Engineer: What surface does the binder cover?

Analyst: A patch of strands and loops on a Rieske 2Fe-2S domain-containing protein from Actinomycetes. The structures, like every verdict on binding, come from computation rather than measurement.

Engineer: Here is the target: MRDRVVVGRSADLADGDRLVVDVDGTEIGVFRIGGELYAYGNYCVHAGGPVCQGMIINRVVERLDADGRSLGDAFSDDVHIVCPWHGYEYDLRTGAHPGDPRVRLRDYRVFEQGGEIVVEL

And the starting minibinder, 63 residues long: RIDFEEFMELALEFLKDAPDEDRDESARNYTRFYERYLAQNPDEKDEIEALWDEFQKVVDELR

This is the structural model for those sequences.
Amino acid sequence: MRDRVVVGRSADLADGDRLVVDVDGTEIGVFRIGGELYAYGNYCVHAGGPVCQGMIINRVVERLDADGRSLGDAFSDDVHIVCPWHGYEYDLRTGAHPGDPRVRLRDYRVFEQGGEIVVEL
Amino acid sequence: RIDFEEFMELALEFLKDAPDEDRDESARNYTRFYERYLAQNPDEKDEIEALWDEFQKVVDELR
Repeated sequence: MRDRVVVGRSADLADGDRLVVDVDGTEIGVFRIGGELYAYGNYCVHAGGPVCQGMIINRVVERLDADGRSLGDAFSDDVHIVCPWHGYEYDLRTGAHPGDPRVRLRDYRVFEQGGEIVVEL
Repeated sequence: RIDFEEFMELALEFLKDAPDEDRDESARNYTRFYERYLAQNPDEKDEIEALWDEFQKVVDELR
């Protein structure tokens, strides 16, 4: 049986926001992105920095017309978090570093039940 | 925008005692991050640029 810990209420975590909580000695960040929840350990894979306290930023992409000409930069639907130590980035929906998807944050199951946010260790 | 200022405070706290390799890696990544963040927040351009300039001055003093 895996441990389940209530970390907050659904109504208290708005889209685009995060909670950083200590769950049984482990710091975990819980994010609401596009209405869905994602949970990661507050430990950057690069050197252990507090990645969940980082800056949430959209990935910028170059828009191209049908001929391959640039229409300028635009924000993608992808949302990343940037660790404050070395500036390492991770996709908040997958936990993966965009340059190497084998490099990824420790993730946790998270769900909503009865108006509460529950993290499974 | 306290998120950007808070982020830079965490970064400066780390860089204070970091070896040169970590400072160099951070400088490259922060520049790319800064450019993206500024592009996403054009209405706050002056404030963001001022914070970035202060951050760079503090980082330069650590060298």

Each candidate alters the parent, the best design so far. The binder's Phe33, in helix 2, rests on the target's Met55, Ile57 and Val82. Is Phe33Leu predicted to bind weaker or stronger?

Analyst: Stronger, the prediction says, so it becomes the parent. Leucine keeps those partners, and the binder's Arg36 gains a hydrogen bond to the target's Asn58 backbone. A smaller hydrophobic side chain may let the helix settle better.

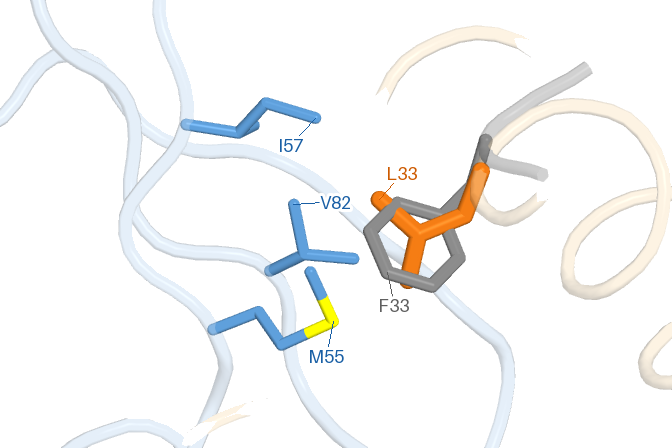
Phe33Leu beside Met55, Ile57 and Val82, with the old side chain gray, the new one orange and target residues blue. Here and below, any dashes link polar atoms that lie close in one sampled model; the text follows the consensus of the predictions, so the two can differ.

Engineer: Asp22, in helix 2, hydrogen-bonds to the target's His86. Does Asp22Thr favour predicted binding or disfavour it?

Analyst: Disfavours it, as modelled. Threonine only grazes His86, probably lacking the reach and charge to hold that bond.

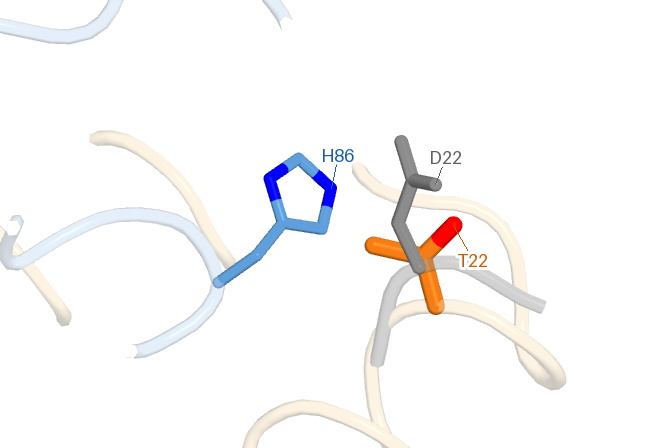
Asp22Thr beside the target's His86.

Engineer: Leu10, in helix 1, touches the target's Gln53 and Pro84; Glu61, in helix 3, has no lasting contact. I can only afford improvements. Does Leu10Met with Glu61Arg qualify?

Analyst: It doesn't; predicted binding is flat. Methionine covers the same residues and arginine finds no steady partner, so the parent stays.

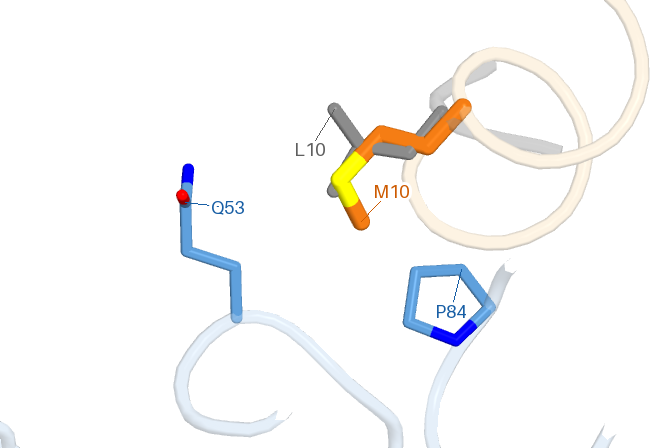
Leu10Met beside the target's Gln53 and Pro84.

Engineer: Back to Asp22 and its bond to His86. Is Asp22Phe better, worse or the same?

Analyst: Worse, computationally. The binder's placement becomes uncertain, so new contacts can't be read. A phenyl ring presumably cannot replace the carboxylate's hydrogen bond.

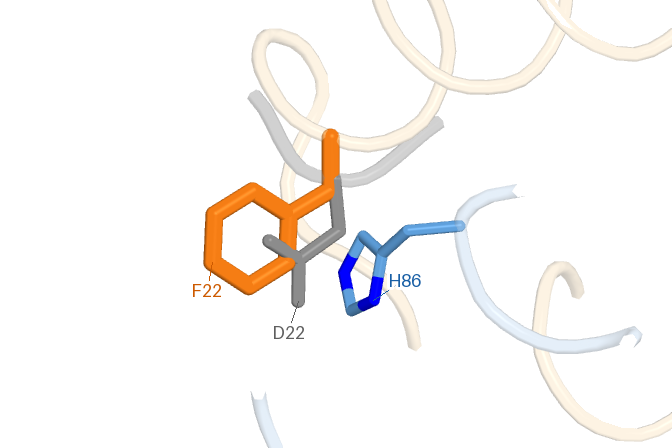
Asp22Phe beside the target's His86.

Engineer: Asp3, in the opening loop, forms a salt bridge with the target's Arg18. Would Asp3Tyr be expected to bind weaker or stronger?

Analyst: Probably neither; the predictions are roughly equal, and Asp3 stays. Tyrosine bonds to Arg18's backbone and leans on Ile56, while the binder's Glu6 takes over the salt bridge, perhaps evening the trade.

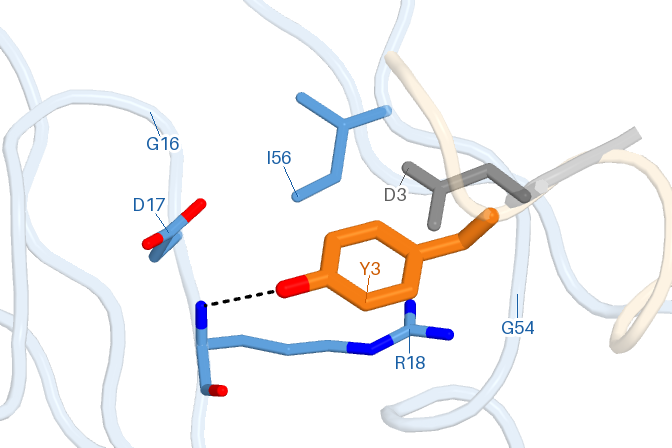
Asp3Tyr near the target's Asp17, Arg18 and Ile56.

Engineer: Phe14 sits against the target's Trp85 and His86, and Tyr37 against Met55. Arg36 touches Ile57 and Val60, bonds to Asn58 and pairs with Glu89. Do Phe14Tyr, Arg36Gln and Tyr37His together favour modelled binding?

Analyst: They are predicted to disfavour it, and no reliable arrangement emerges. Losing arginine's charge is a plausible cause, but the swaps can't be separated.

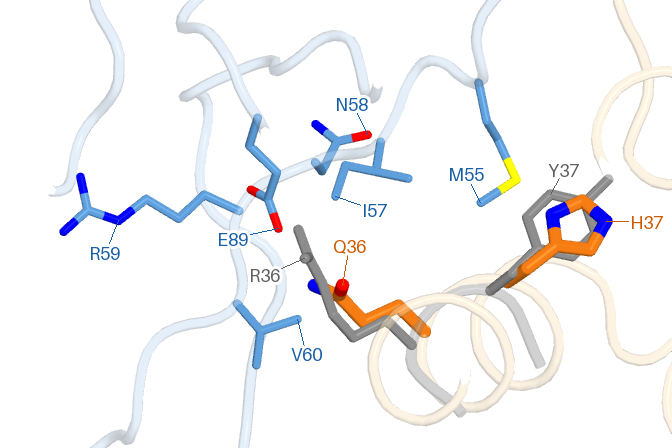
Arg36Gln and Tyr37His near the target's Met55, Ile57, Asn58 and Glu89.

Engineer: Ser26, in helix 2, hydrogen-bonds to the target's Trp85 backbone. Does Ser26Met qualify as an improvement?

Analyst: It doesn't; computed binding goes down. Methionine lies against His86, but the backbone bond disappears, as does Asp22's bond to His86. This spot seems to need something small and polar.

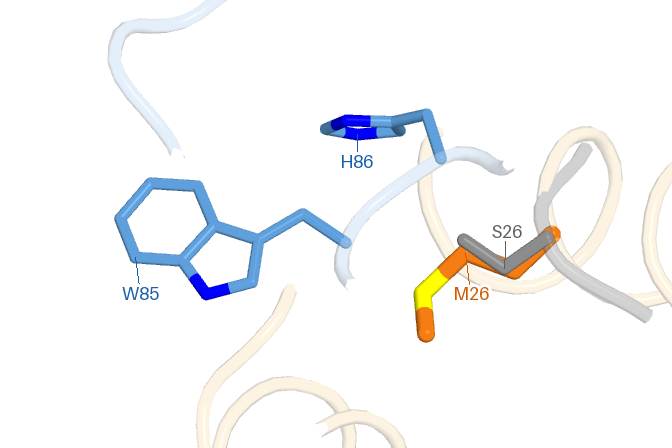
Ser26Met beside the target's Trp85 and His86.

Engineer: Gln40, in helix 2, touches the target's Ile57 and Phe75 and bonds to Asn58's backbone. Is Gln40Arg better, worse or the same?

Analyst: Better, by prediction, and it is carried forward. Arginine hydrogen-bonds to Asn58 and lies along Phe75, while the binder's Tyr37 gains Ile57. Its long chain and polar tip likely suit this mixed surface.

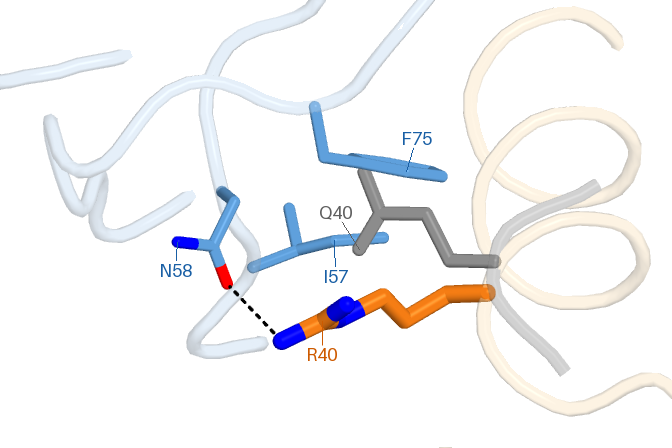
Gln40Arg beside the target's Ile57, Asn58 and Phe75.

Engineer: Ala11 just brushes the target's Pro84, and Asp22 still holds His86. Is Ala11Ile with Asp22Glu predicted to bind weaker or stronger?

Analyst: Weaker, most likely, as modelled. Isoleucine reaches Pro84, but glutamate scarcely meets His86, and the binder's Tyr30 loses its bonds to the Pro84 and Trp85 backbone. Either swap could be displacing helix 2.

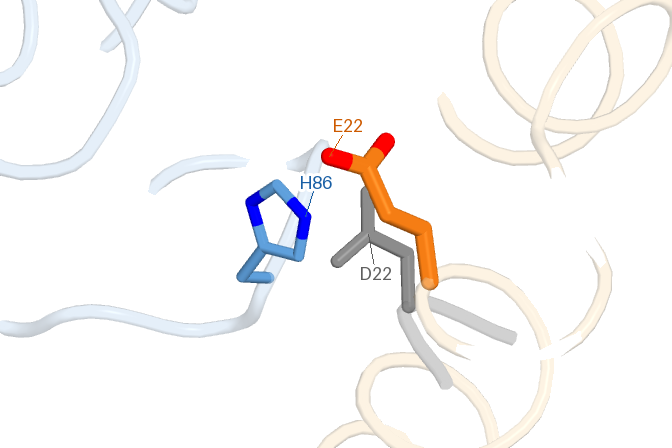
Asp22Glu beside the target's His86.

Engineer: Asp3 pairs with the target's Arg18, and Tyr37 covers Met55 and Ile57. Phe7, in helix 1, nestles among Gly54, Met55, Val82, Cys83 and Pro84. Do Asp3Ser, Phe7Tyr and Tyr37Met favour computed binding or disfavour it?

Analyst: They favour it in the model, and all join the parent. Serine gives up the salt bridge, methionine keeps the same partners, and Tyr7 adds a hydrogen bond to Cys83's backbone. This candidate alone can't apportion credit.

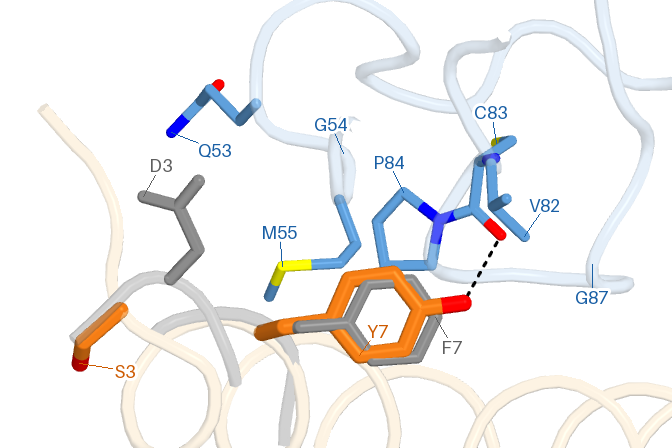
Phe7Tyr and Asp3Ser near the target's Gly54, Met55, Cys83 and Pro84.

Engineer: Tyr7 now fills that site and bonds to Cys83. Does Tyr7Phe alone qualify?

Analyst: It doesn't; predicted binding drops. The ring keeps its neighbours and only the hydrogen bond goes, which points to the hydroxyl as a real contributor.

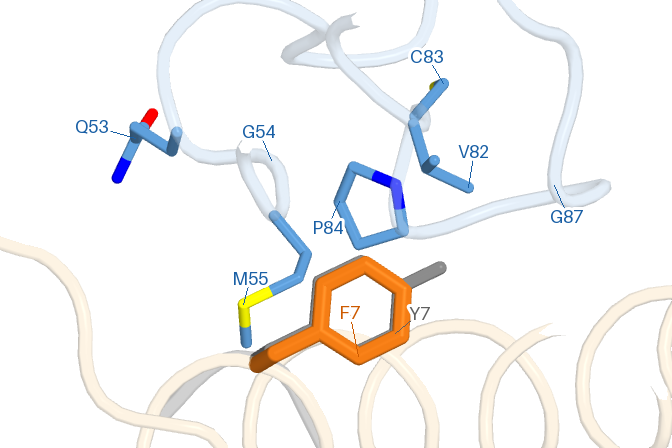
Tyr7Phe near the target's Met55, Val82, Cys83 and Pro84.

Engineer: Arg36 spans the target's Ile57, Val60 and Phe75, bonds to Asn58 and pairs with Glu89. Is Arg36Leu better, worse or the same?

Analyst: Far worse, by prediction, with no trustworthy binding position. Leucine offers neither the salt bridge nor the hydrogen bond, which probably anchor this end of helix 2.

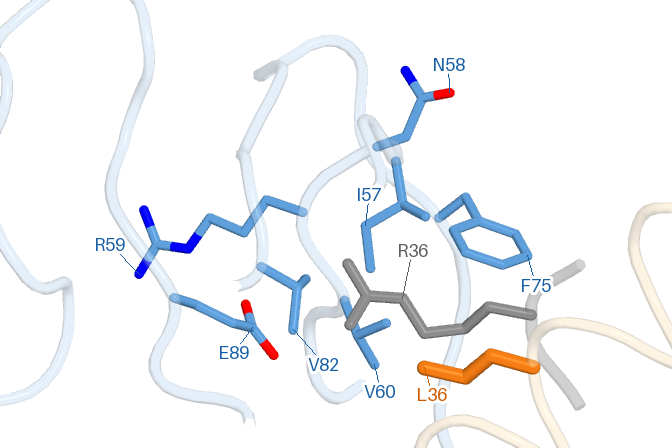
Arg36Leu near the target's Ile57, Asn58, Val60 and Glu89.

Engineer: The binder's Arg1 pairs with the target's Asp17, and Tyr7 bonds to Cys83. Would Arg1Asn with Tyr7Phe be predicted to bind weaker or stronger?

Analyst: Weaker is the expectation. Asparagine hydrogen-bonds to Asp17, Arg18 and Ile56, yet apparently doesn't make up for the missing hydroxyl.

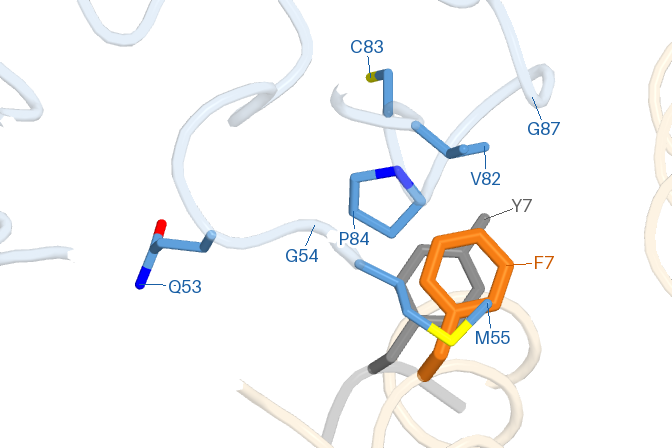
Tyr7Phe near the target's Gly54, Cys83 and Pro84.

Engineer: Phe4 touches the target's Met55, Met37 touches Met55 and Ile57, and Gln56, in helix 3, has no steady partner. Do Phe4Met, Met37Tyr and Gln56Met favour modelled binding?

Analyst: The prediction goes against them. Each position keeps the contacts it had, though the binder's Tyr7 slips off Val82 and Asn29 off Gly87. The contacts don't identify a culprit.

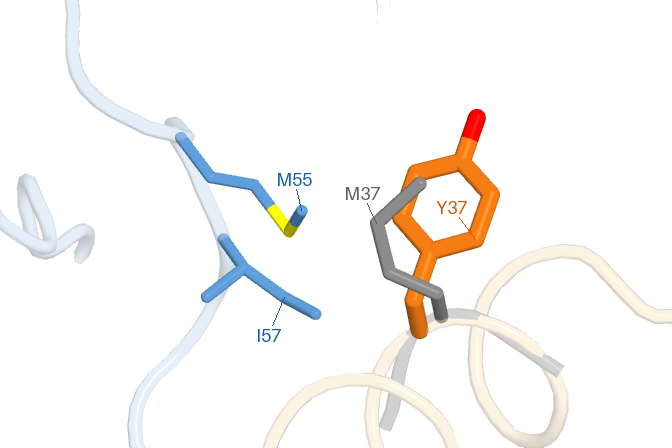
Met37Tyr beside the target's Met55 and Ile57.

Engineer: Arg1 still pairs with the target's Asp17, and Ala39, in helix 2, touches Phe75. Does Arg1Ser with Ala39Leu qualify?

Analyst: It qualifies; modelled binding goes up, making this the parent. Serine hardly contacts the target, leucine reaches Asp73 as well as Phe75, and the binder's Arg40 shifts its bond to Ile56's backbone. Leucine's extra coverage may explain it, though neither swap is isolated.

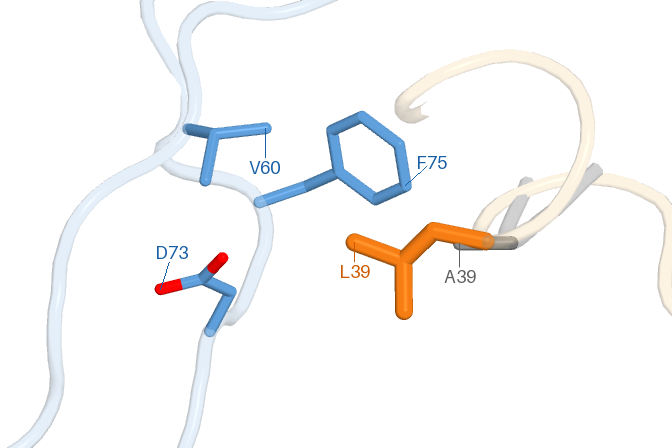
Ala39Leu near the target's Val60, Asp73 and Phe75.

Engineer: Phe14 rests on the target's Trp85 and His86; Arg40 bonds to Ile56 and touches Ile57 and Phe75. Is Phe14Val with Arg40Lys better, worse or the same?

Analyst: Predicted worse. Both keep their packing partners, but lysine misses the backbone bond and the binder's Asp22 lets go of His86. Either loss could matter.

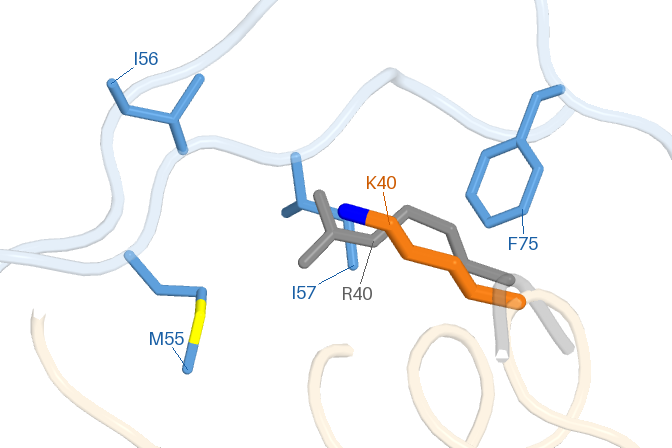
Arg40Lys near the target's Ile56, Ile57 and Phe75.

Engineer: Leu39 lies against the target's Asp73 and Phe75. Is Leu39Trp expected to bind weaker or stronger?

Analyst: Much weaker, by prediction. Tryptophan meets the same residues, but the binder's Leu33 comes off Met55 and Ile57, and Tyr7 off Val82. The bulky ring probably props the binder away from the central patch.

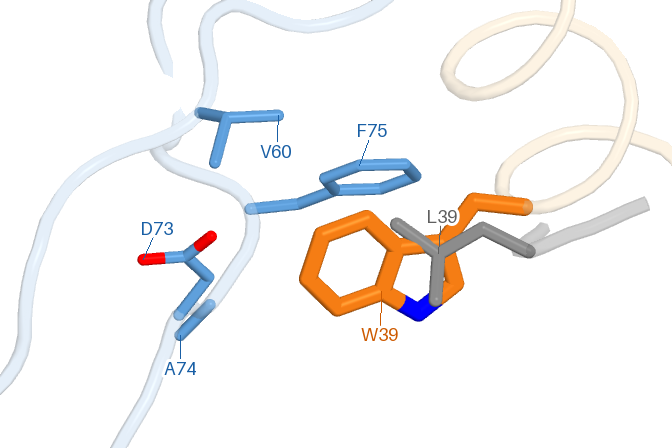
Leu39Trp near the target's Val60, Asp73 and Phe75.

Engineer: Ile2 touches the target's Arg18 and Gln53, Leu39 covers Asp73 and Phe75, and Arg40 bonds to Ile56. Do Ile2Met, Leu39Glu and Arg40Phe favour predicted binding or disfavour it?

Analyst: They strongly disfavour it in the model. Methionine makes only glancing contact, glutamate pairs with Arg59, and phenylalanine lies on Ile57, Asn58 and Arg59. Binder positions 36, 39 and 40 all leave Phe75, suggesting a costly shift of the helix.

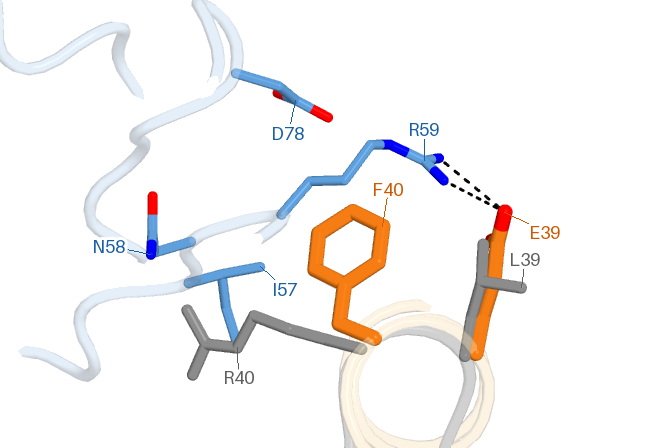
Arg40Phe and Leu39Glu near the target's Ile57, Asn58 and Arg59, with the old binder overlaid on the new pose.

Engineer: Which design comes out best?

Analyst: The one carrying Arg1Ser, Asp3Ser, Phe7Tyr, Phe33Leu, Tyr37Met, Ala39Leu and Gln40Arg. It is predicted to bind far better than the start, with a confidently modelled interface.

Its sequence is: SISFEEYMELALEFLKDAPDEDRDESARNYTRLYERMLLRNPDEKDEIEALWDEFQKVVDELR

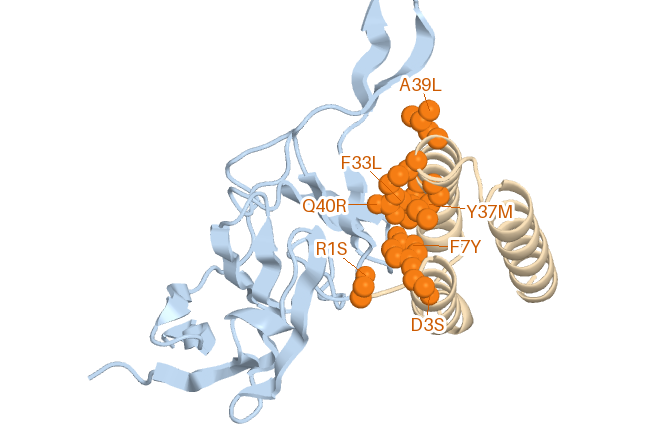
The final complex, target pale blue and binder pale orange, with side chains that differ from the start as orange spheres.

Engineer: So what does this target want from a binder?

Analyst: The predictions favour hydrophobic cover over the target's Met55, Ile57 and Val82, supplied by the binder's Phe4, Leu33 and Met37, with Tyr7 adding a hydroxyl for Cys83's backbone. Along the target's loop from Pro84 to His86, they favour the binder's Phe14 for packing and Asp22, Ser26 and Tyr30 for hydrogen bonds. At helix 2's far end, they favour Arg36 facing the target's Glu89, with a medium-sized hydrophobic residue at 39 and arginine at 40 against Phe75. The binder's salt bridges from positions 1 and 3 look dispensable. The predictions go against replacing Asp22 or Arg36, removing Tyr7's hydroxyl, or putting too much bulk at 26 or 39.